User: A tyrosine on my target is wedged against two helices of a 79-residue minibinder, with acidic residues close by. The target is ferredoxin 7 from Parabasalia, possibly just one domain of it.

Target sequence: MLASISRSAVKIHWTGKGCDKIVEGHNGETLLKIAERNKLPLPNACEGNRACATCQVYVNKGGDLLNEISDAEYDTLDYAVDLREQSRLACTCVLQTDDGEMDVVIPERCRNIDVSEFKKKKSIL

Starting binder: SEKEMNLLIELLIEDIIEVMIKQGLPERVMIRIMRAMKMIVKRTKDRRVAFEKLMMILEDVQSYEKNKSLRKKRRAKHQ

Here is the predicted structure of the unmutated complex.
Amino acid sequence: MLASISRSAVKIHWTGKGCDKIVEGHNGETLLKIAERNKLPLPNACEGNRACATCQVYVNKGGDLLNEISDAEYDTLDYAVDLREQSRLACTCVLQTDDGEMDVVIPERCRNIDVSEFKKKKSIL
Amino acid sequence: SEKEMNLLIELLIEDIIEVMIKQGLPERVMIRIMRAMKMIVKRTKDRRVAFEKLMMILEDVQSYEKNKSLRKKRRAKHQ
């Protein structure tokens, strides 16, 4: 029995934070898992627990290939840095198909206060 | 040192809680963020990495007031 299967996949064009790659995704995968598998520069401070907005992405094309936004996702997006209408949380975005195209942008984060800066501020107090 | 980093982590968590209160985040959202912070501290062995993850949460919660207008617009379309 030969199973030479040419598996269809969603083609996802990721841009942002120095990234410009087209990678494949399949039904049932989250955008976060796809990004991690391909070592894309998408932060996930809460390790996909839906409690933080650090895995925010902008879905500029192909949002209809994803599950609908839940109330819980909306609640977390309310405190996303540089929130936009096309914002989604990659940890909750699940592909609903094995076919189609998406454009996904990894947002730039403007502030990076490191340990040294935080420590200096607390010492002044 | 690990002791110093643990102190900085505690101070950062206090700052995040203060920001959430000042920004008026709904209680349900604050509880979810507090649970996330506990999970980060528990599951992230490297104390510097845990601190960095918490700093990202601070940046997030500082955005709540800025998102007021767009938040209302997005929720109206969904509801």

How do they fit together?

Advisor: That tyrosine is the target's Tyr79, which meets binder helices 2 and 3. Helix 3 also runs along the target loops carrying Leu83 and Arg109, while helix 1 lies against the target's Phe118. All structures here, and all verdicts on whether an edit strengthens, weakens or maintains binding, come from computation rather than measurement.

User: The binder's Arg48 touches target Val115, and its Met56 rests against Pro43, Thr54 and Arg109. What happens with Arg48 to Leu and Met56 to Lys?

Advisor: Computed binding goes down, so the starting design remains the baseline. The variant has no reliable placement from which to read contacts. A lysine beside the target's positive Arg109 may be unfavorable, but either edit could be responsible.

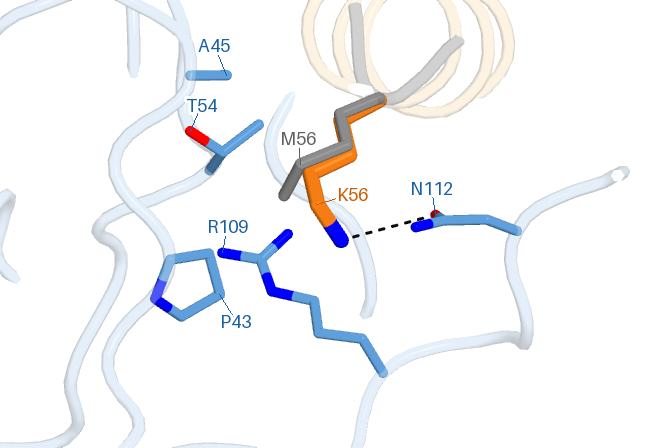
Met56 to Lys near target Pro43, Thr54 and Arg109, with the old side chain gray, the new one orange and target residues blue. Throughout, dashed lines are the polar contacts of just the one model drawn; the discussion ignores those that don't recur across predictions.

User: What about Ile33 to Leu with Lys53 to Glu? The isoleucine touches target Tyr79, and the lysine touches Ala45 and pairs with Glu47.

Advisor: Predicted binding is about the same, and neither edit is kept. Leu33 holds on to target Tyr79 and adds Cys52. Glu53 still meets Ala45 but loses the salt bridge, suggesting that this pairing is dispensable.

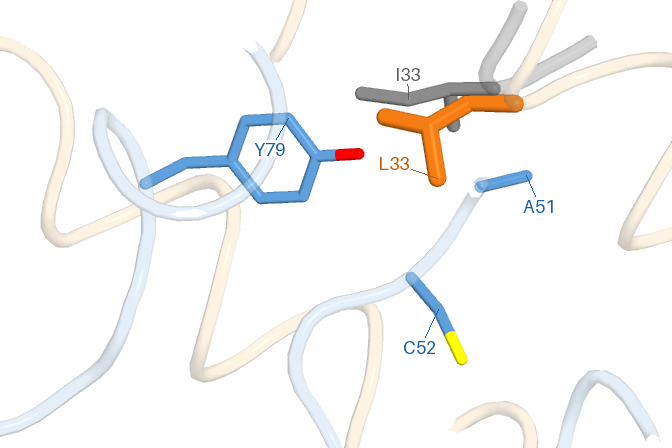
Ile33 to Leu beside target Cys52 and Tyr79.

User: Binder Arg43 grazes target Glu47, and binder Met55 lies on Ile113. How does Arg43 to Tyr with Met55 to Ile fare?

Advisor: Computed binding holds level, so the baseline stays. Tyr43 finds no lasting partner, while Ile55 keeps the contact with target Ile113, which seems to accept either nonpolar side chain.

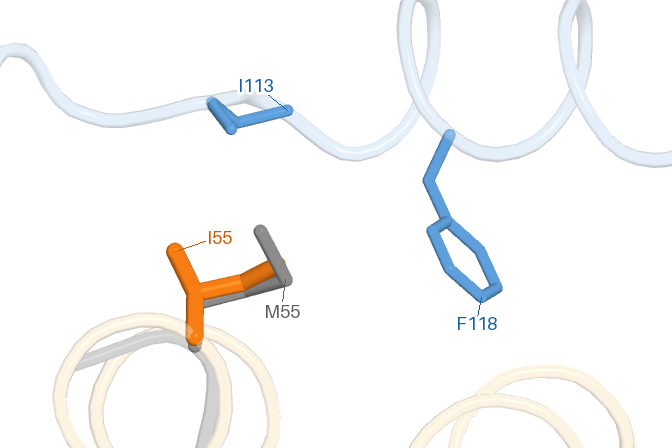
Met55 to Ile near target Ile113 and Phe118.

User: And Val29 to Trp with Tyr64 to Leu? Both original residues touch target Tyr79, with the valine also on Asp75 and the tyrosine on Asp78.

Advisor: The pair is predicted to destabilize the complex and is dropped. The variant's position on the target is uncertain. Tryptophan may crowd Tyr79, or leucine may cover it less well than an aromatic ring does.

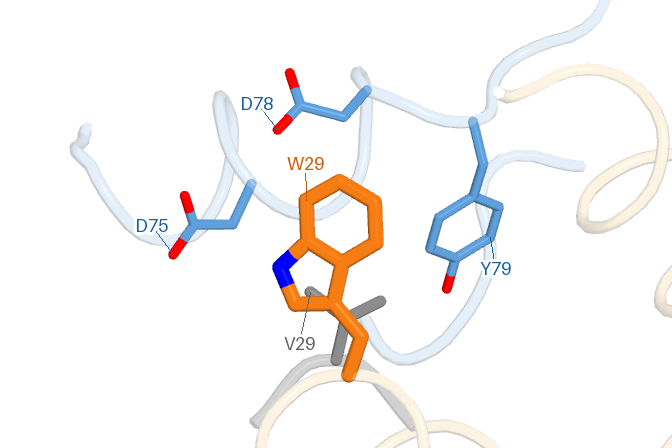
Val29 to Trp beside target Asp75, Asp78 and Tyr79.

User: Binder Arg32 hydrogen-bonds to target Thr76 and the Arg50 backbone. Binder Arg74 lies across Tyr74, Leu83 and Glu85, bonding to the nearby loop's backbone. What of Arg32 to His and Arg74 to Ser?

Advisor: Predicted binding is weaker, and the baseline stands. His32 only brushes target Ala51, and Ser74 scarcely reaches target Tyr74. Both are probably too short to replace what the arginines supply.

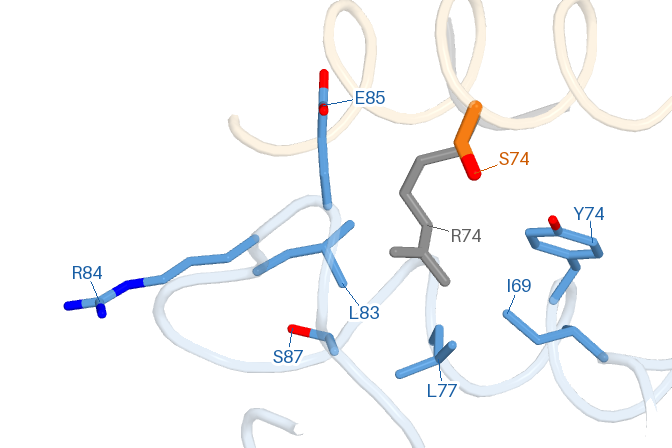
Arg74 to Ser near target Tyr74, Leu83 and Glu85.

User: Take Leu8 to Tyr and Glu59 to His. The leucine touches target Phe118 and Lys119; the glutamate touches Val81 and Arg111 and forms a salt bridge with Arg109.

Advisor: There is little change in computed binding, so neither carries forward. Tyr8 adds target Val115 to the existing contacts, while His59 sits against Val81 and Cys110 without the salt bridge. Gains and losses may cancel.

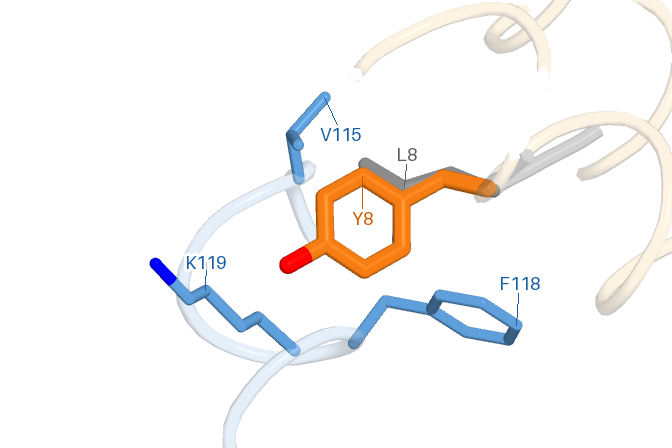
Leu8 to Tyr among target Val115, Phe118 and Lys119.

User: What if that Glu59 goes to Asp, along with Asp15 to Lys? Binder Asp15 pairs with target Lys122.

Advisor: By the model, this variant is about as likely to bind as the baseline, which stays. Lys15 rests on target Phe118, and Asp59 hydrogen-bonds to the Asn112 backbone. Both original salt bridges disappear, so neither looks essential.

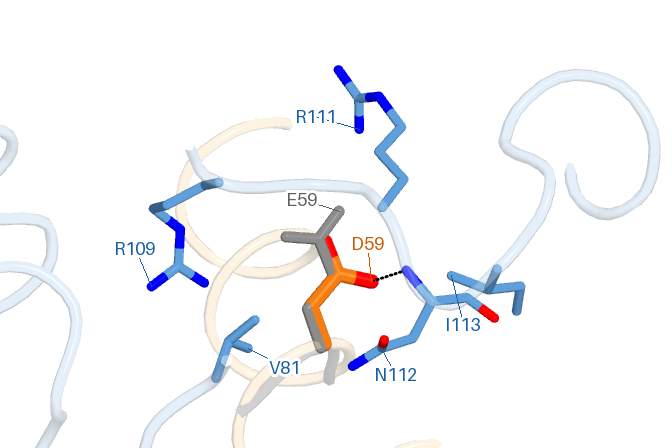
Glu59 to Asp near target Arg109 and Asn112.

User: Binder Ser63 lightly touches target Tyr79, Ala80 and Val81, and binder His78 leans on Tyr74. What do Ser63 to Leu and His78 to Met do?

Advisor: Computed binding goes down sharply, and both are discarded. No dependable arrangement of the complex emerges. Leucine may be too big for the serine's space, though losing the histidine could also matter.

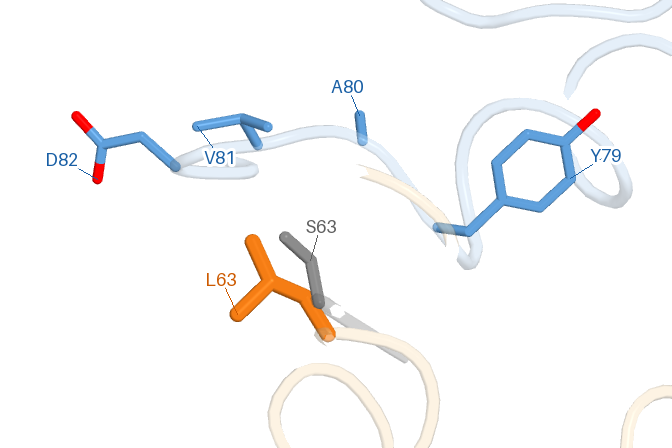
Ser63 to Leu beside target Tyr79, Ala80 and Val81.

User: How about Met39 to Phe with Arg74 to Leu? The methionine touches target Asn49, and the arginine bonds to the backbone of Arg84, Glu85 and Ser87.

Advisor: Predicted binding is stronger, and this variant becomes the baseline. Phe39 lies against target Glu47, and Leu74 gives up the hydrogen bonds but stays on Leu83 and Glu85. Binder Leu11 also picks up target Ile124. Nonpolar cover may suit the Leu83 patch, although the edits' contributions cannot be separated.

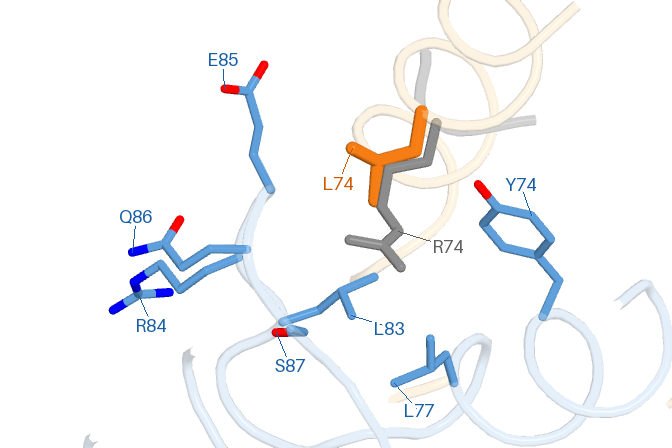
Arg74 to Leu near target Leu83, Arg84 and Glu85.

User: Now binder Leu11 touches target Phe118 and Ile124, and binder Ser63 touches Val81. What follows from Leu11 to Glu and Ser63 to Ala?

Advisor: The variant is less likely to bind, by the model, and is set aside. Ala63 keeps target Val81, while Glu11 keeps Phe118 but loses Ile124. Placing a charge on that hydrophobic surface is a plausible cost, as is removing the serine's hydroxyl.

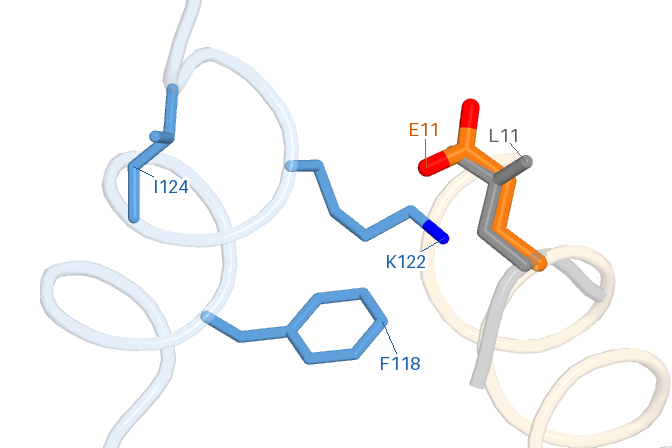
Leu11 to Glu near target Phe118, Lys122 and Ile124.

User: With binder Val29 on target Tyr79 and binder Ser63 on Val81, what about Val29 to His and Ser63 to Arg?

Advisor: Predicted binding is much weaker, leaving the baseline in place. The new contacts cannot be assigned with confidence. Both positions have now been enlarged in more than one unsuccessful variant, which suggests limited room around target Tyr79.

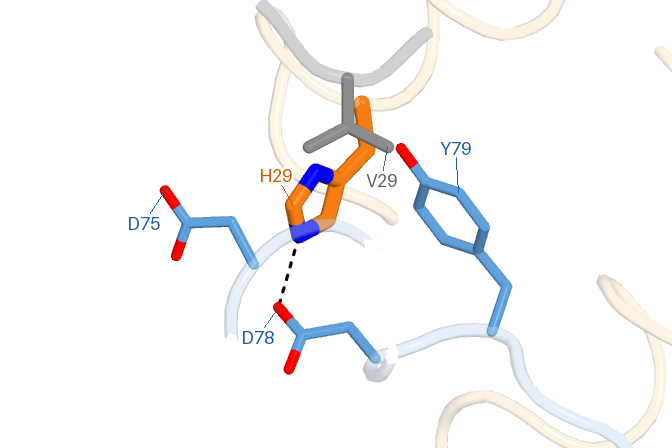
Val29 to His beside target Asp75, Asp78 and Tyr79.

User: Binder Asp60 touches target Ala53 and Tyr79, bonds to the Ala53 backbone and pairs with Arg109. How does Asp60 to Phe do with His78 to Ile, over target Tyr74?

Advisor: These edits are predicted to destabilize the complex greatly and are not kept. The binder's placement is unresolved. Phenylalanine cannot reproduce the aspartate's polar bonds and needs more room, a likely explanation, though the isoleucine may contribute.

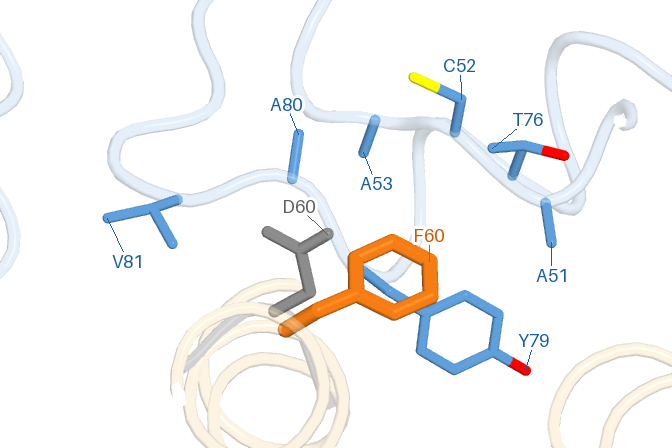
Asp60 to Phe near target Ala53, Tyr79 and Val81.

User: Consider Asp15 to Ala and Leu74 to Lys. The aspartate pairs with target Lys122, and the leucine covers Leu83 and Glu85.

Advisor: Computed binding goes down, so the baseline holds. Ala15 has no stable contact. Lys74 meets target Tyr74 and bonds to the Glu85 and Ser87 backbone, but leaves Leu83. Since an earlier variant tolerates losing Asp15, covering Leu83 may matter more than making those bonds.

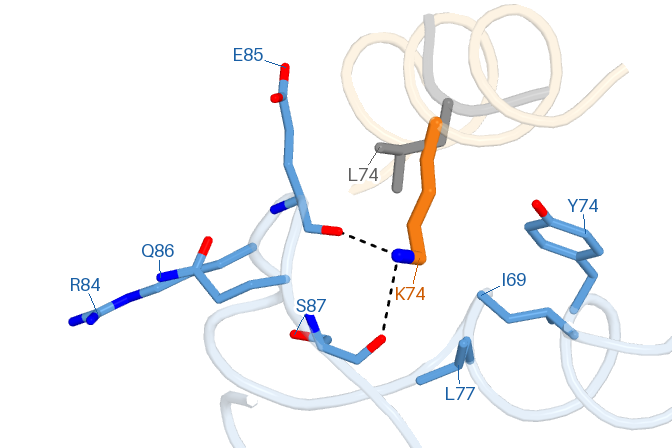
Leu74 to Lys near target Tyr74, Glu85 and Ser87.

User: Binder Leu12 touches target Phe118, while binder Glu59 touches Val81 and pairs with Arg109. What about Leu12 to Phe and Glu59 to Arg?

Advisor: By the model, this variant is far less likely to bind, and it is dropped. Phe12 stays on target Phe118 and Arg59 shifts to Cys110, while binder Met56 loses its hold on Arg109. Repulsion between the arginines may disturb that region.

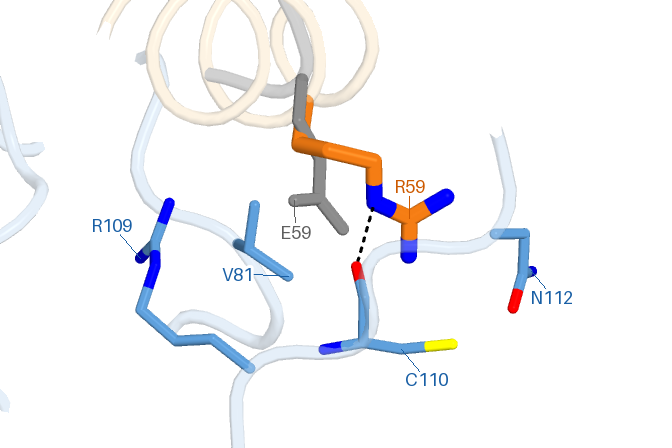
Glu59 to Arg near target Val81, Arg109 and Cys110.

User: And Leu70 to Phe with Arg71 to Ser? The leucine lies on target Leu83 and Arg84; the arginine meets Asp78 through packing, a salt bridge and a bond to its backbone.

Advisor: Computed binding goes up, and both edits join the baseline. Phe70 spans target Leu83, Arg84 and now Glu85, while Ser71 hydrogen-bonds to Asp78. The broader ring may cover the loop better, with serine sufficient for the acid, but neither edit is tested alone.

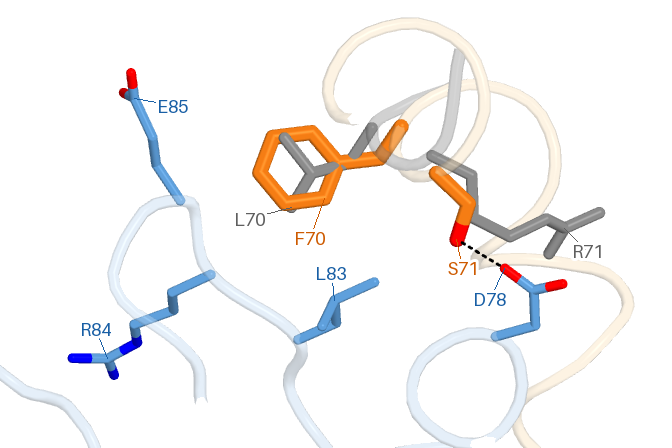
Leu70 to Phe and Arg71 to Ser beside target Asp78, Leu83, Arg84 and Glu85.

User: Leu25, in a binder loop, has no consistent target contact, and binder Glu59 still pairs with Arg109. What do Leu25 to Phe and Glu59 to Asp give?

Advisor: Together they are predicted to stabilize the complex, and both are kept. Phe25 reaches target Tyr79, Asp59 only skims Val81, Arg109 and Arg111, and binder Asp60 gains a bond to the target's Thr54 backbone. The new aromatic contact is a plausible cause, since the earlier Asp59 variant makes little difference, though in another background.

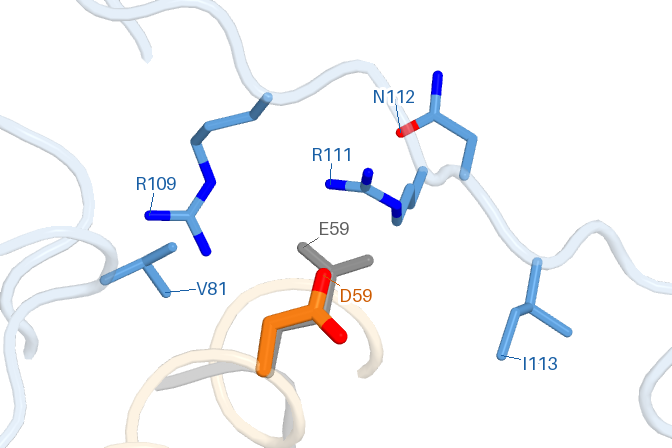
Glu59 to Asp near target Val81, Arg109 and Arg111.

User: Binder Arg32 bonds to target Thr76, and binder His78 touches and bonds to Tyr74. How about Arg32 to Lys and His78 to Lys?

Advisor: Predicted binding is essentially unchanged, so the baseline remains. Lys32 preserves the bond to target Thr76 and touches Ala51, while Lys78 lies on Tyr74 without a hydrogen bond. Lysine's length and polar tip seem adequate at both sites.

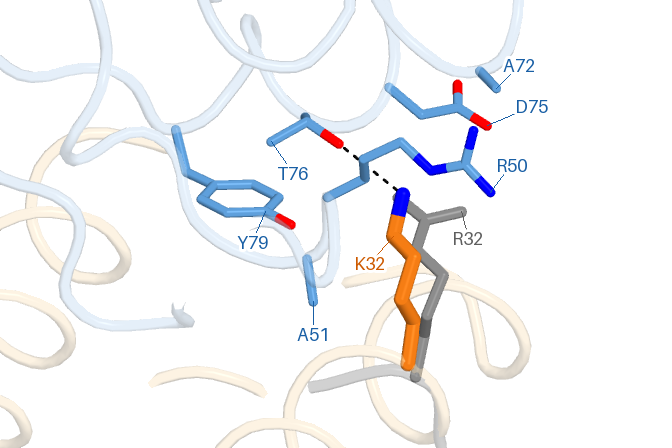
Arg32 to Lys near target Ala51 and Thr76.

User: Which design comes out best overall?

Advisor: It is the one combining Leu25 to Phe, Met39 to Phe, Glu59 to Asp, Leu70 to Phe, Arg71 to Ser and Arg74 to Leu. Its predicted binding is far stronger than the starting design's, and its interface is modelled with confidence.

Final sequence: SEKEMNLLIELLIEDIIEVMIKQGFPERVMIRIMRAMKFIVKRTKDRRVAFEKLMMILDDVQSYEKNKSFSKKLRAKHQ

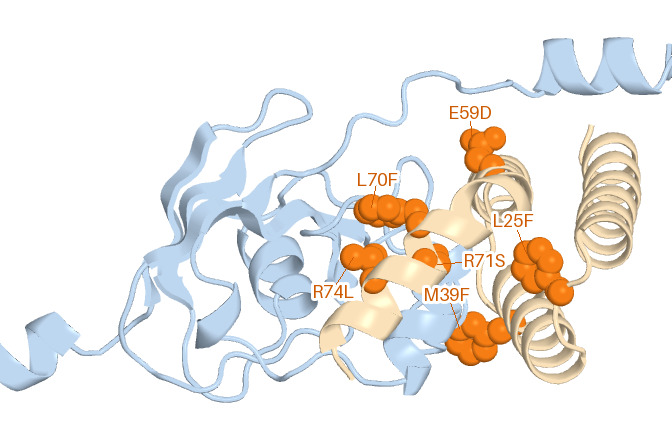
The whole final complex, with the target pale blue, the binder pale orange and side chains that differ from the start as orange spheres.

User: So what does this target want from a binder?

Advisor: The predictions favor nonpolar cover around a polar anchor, although the paired edits leave each residue's role an inference. Target Tyr79 is surrounded by the binder's aromatic Phe25 and Tyr64 and aliphatic Val29 and Ile33. Binder Phe70 and Leu74 cover the target's Leu83 loop, and binder Leu8, Leu11, Leu12 and Phe51 gather on target Phe118.

The apparent anchor is binder Asp60, a short acid that bonds to the target's Ala53 and Thr54 backbone and pairs with Arg109, beside the binder's uncharged Met56. Toward the edges, the favored design offers a long hydrogen-bond donor at binder position 32 for target Thr76, and Ser71, Arg28 and Arg75 for the target's acidic Asp78 and Asp75.

The predictions disfavor variants with bulky residues at binder positions 29, 60 or 63, positive charge at 56 or 59, or an acid at 11. Several salt bridges can go with little change in computed binding, so close packing around target Tyr79 and Leu83 looks more valuable than keeping every charge pair.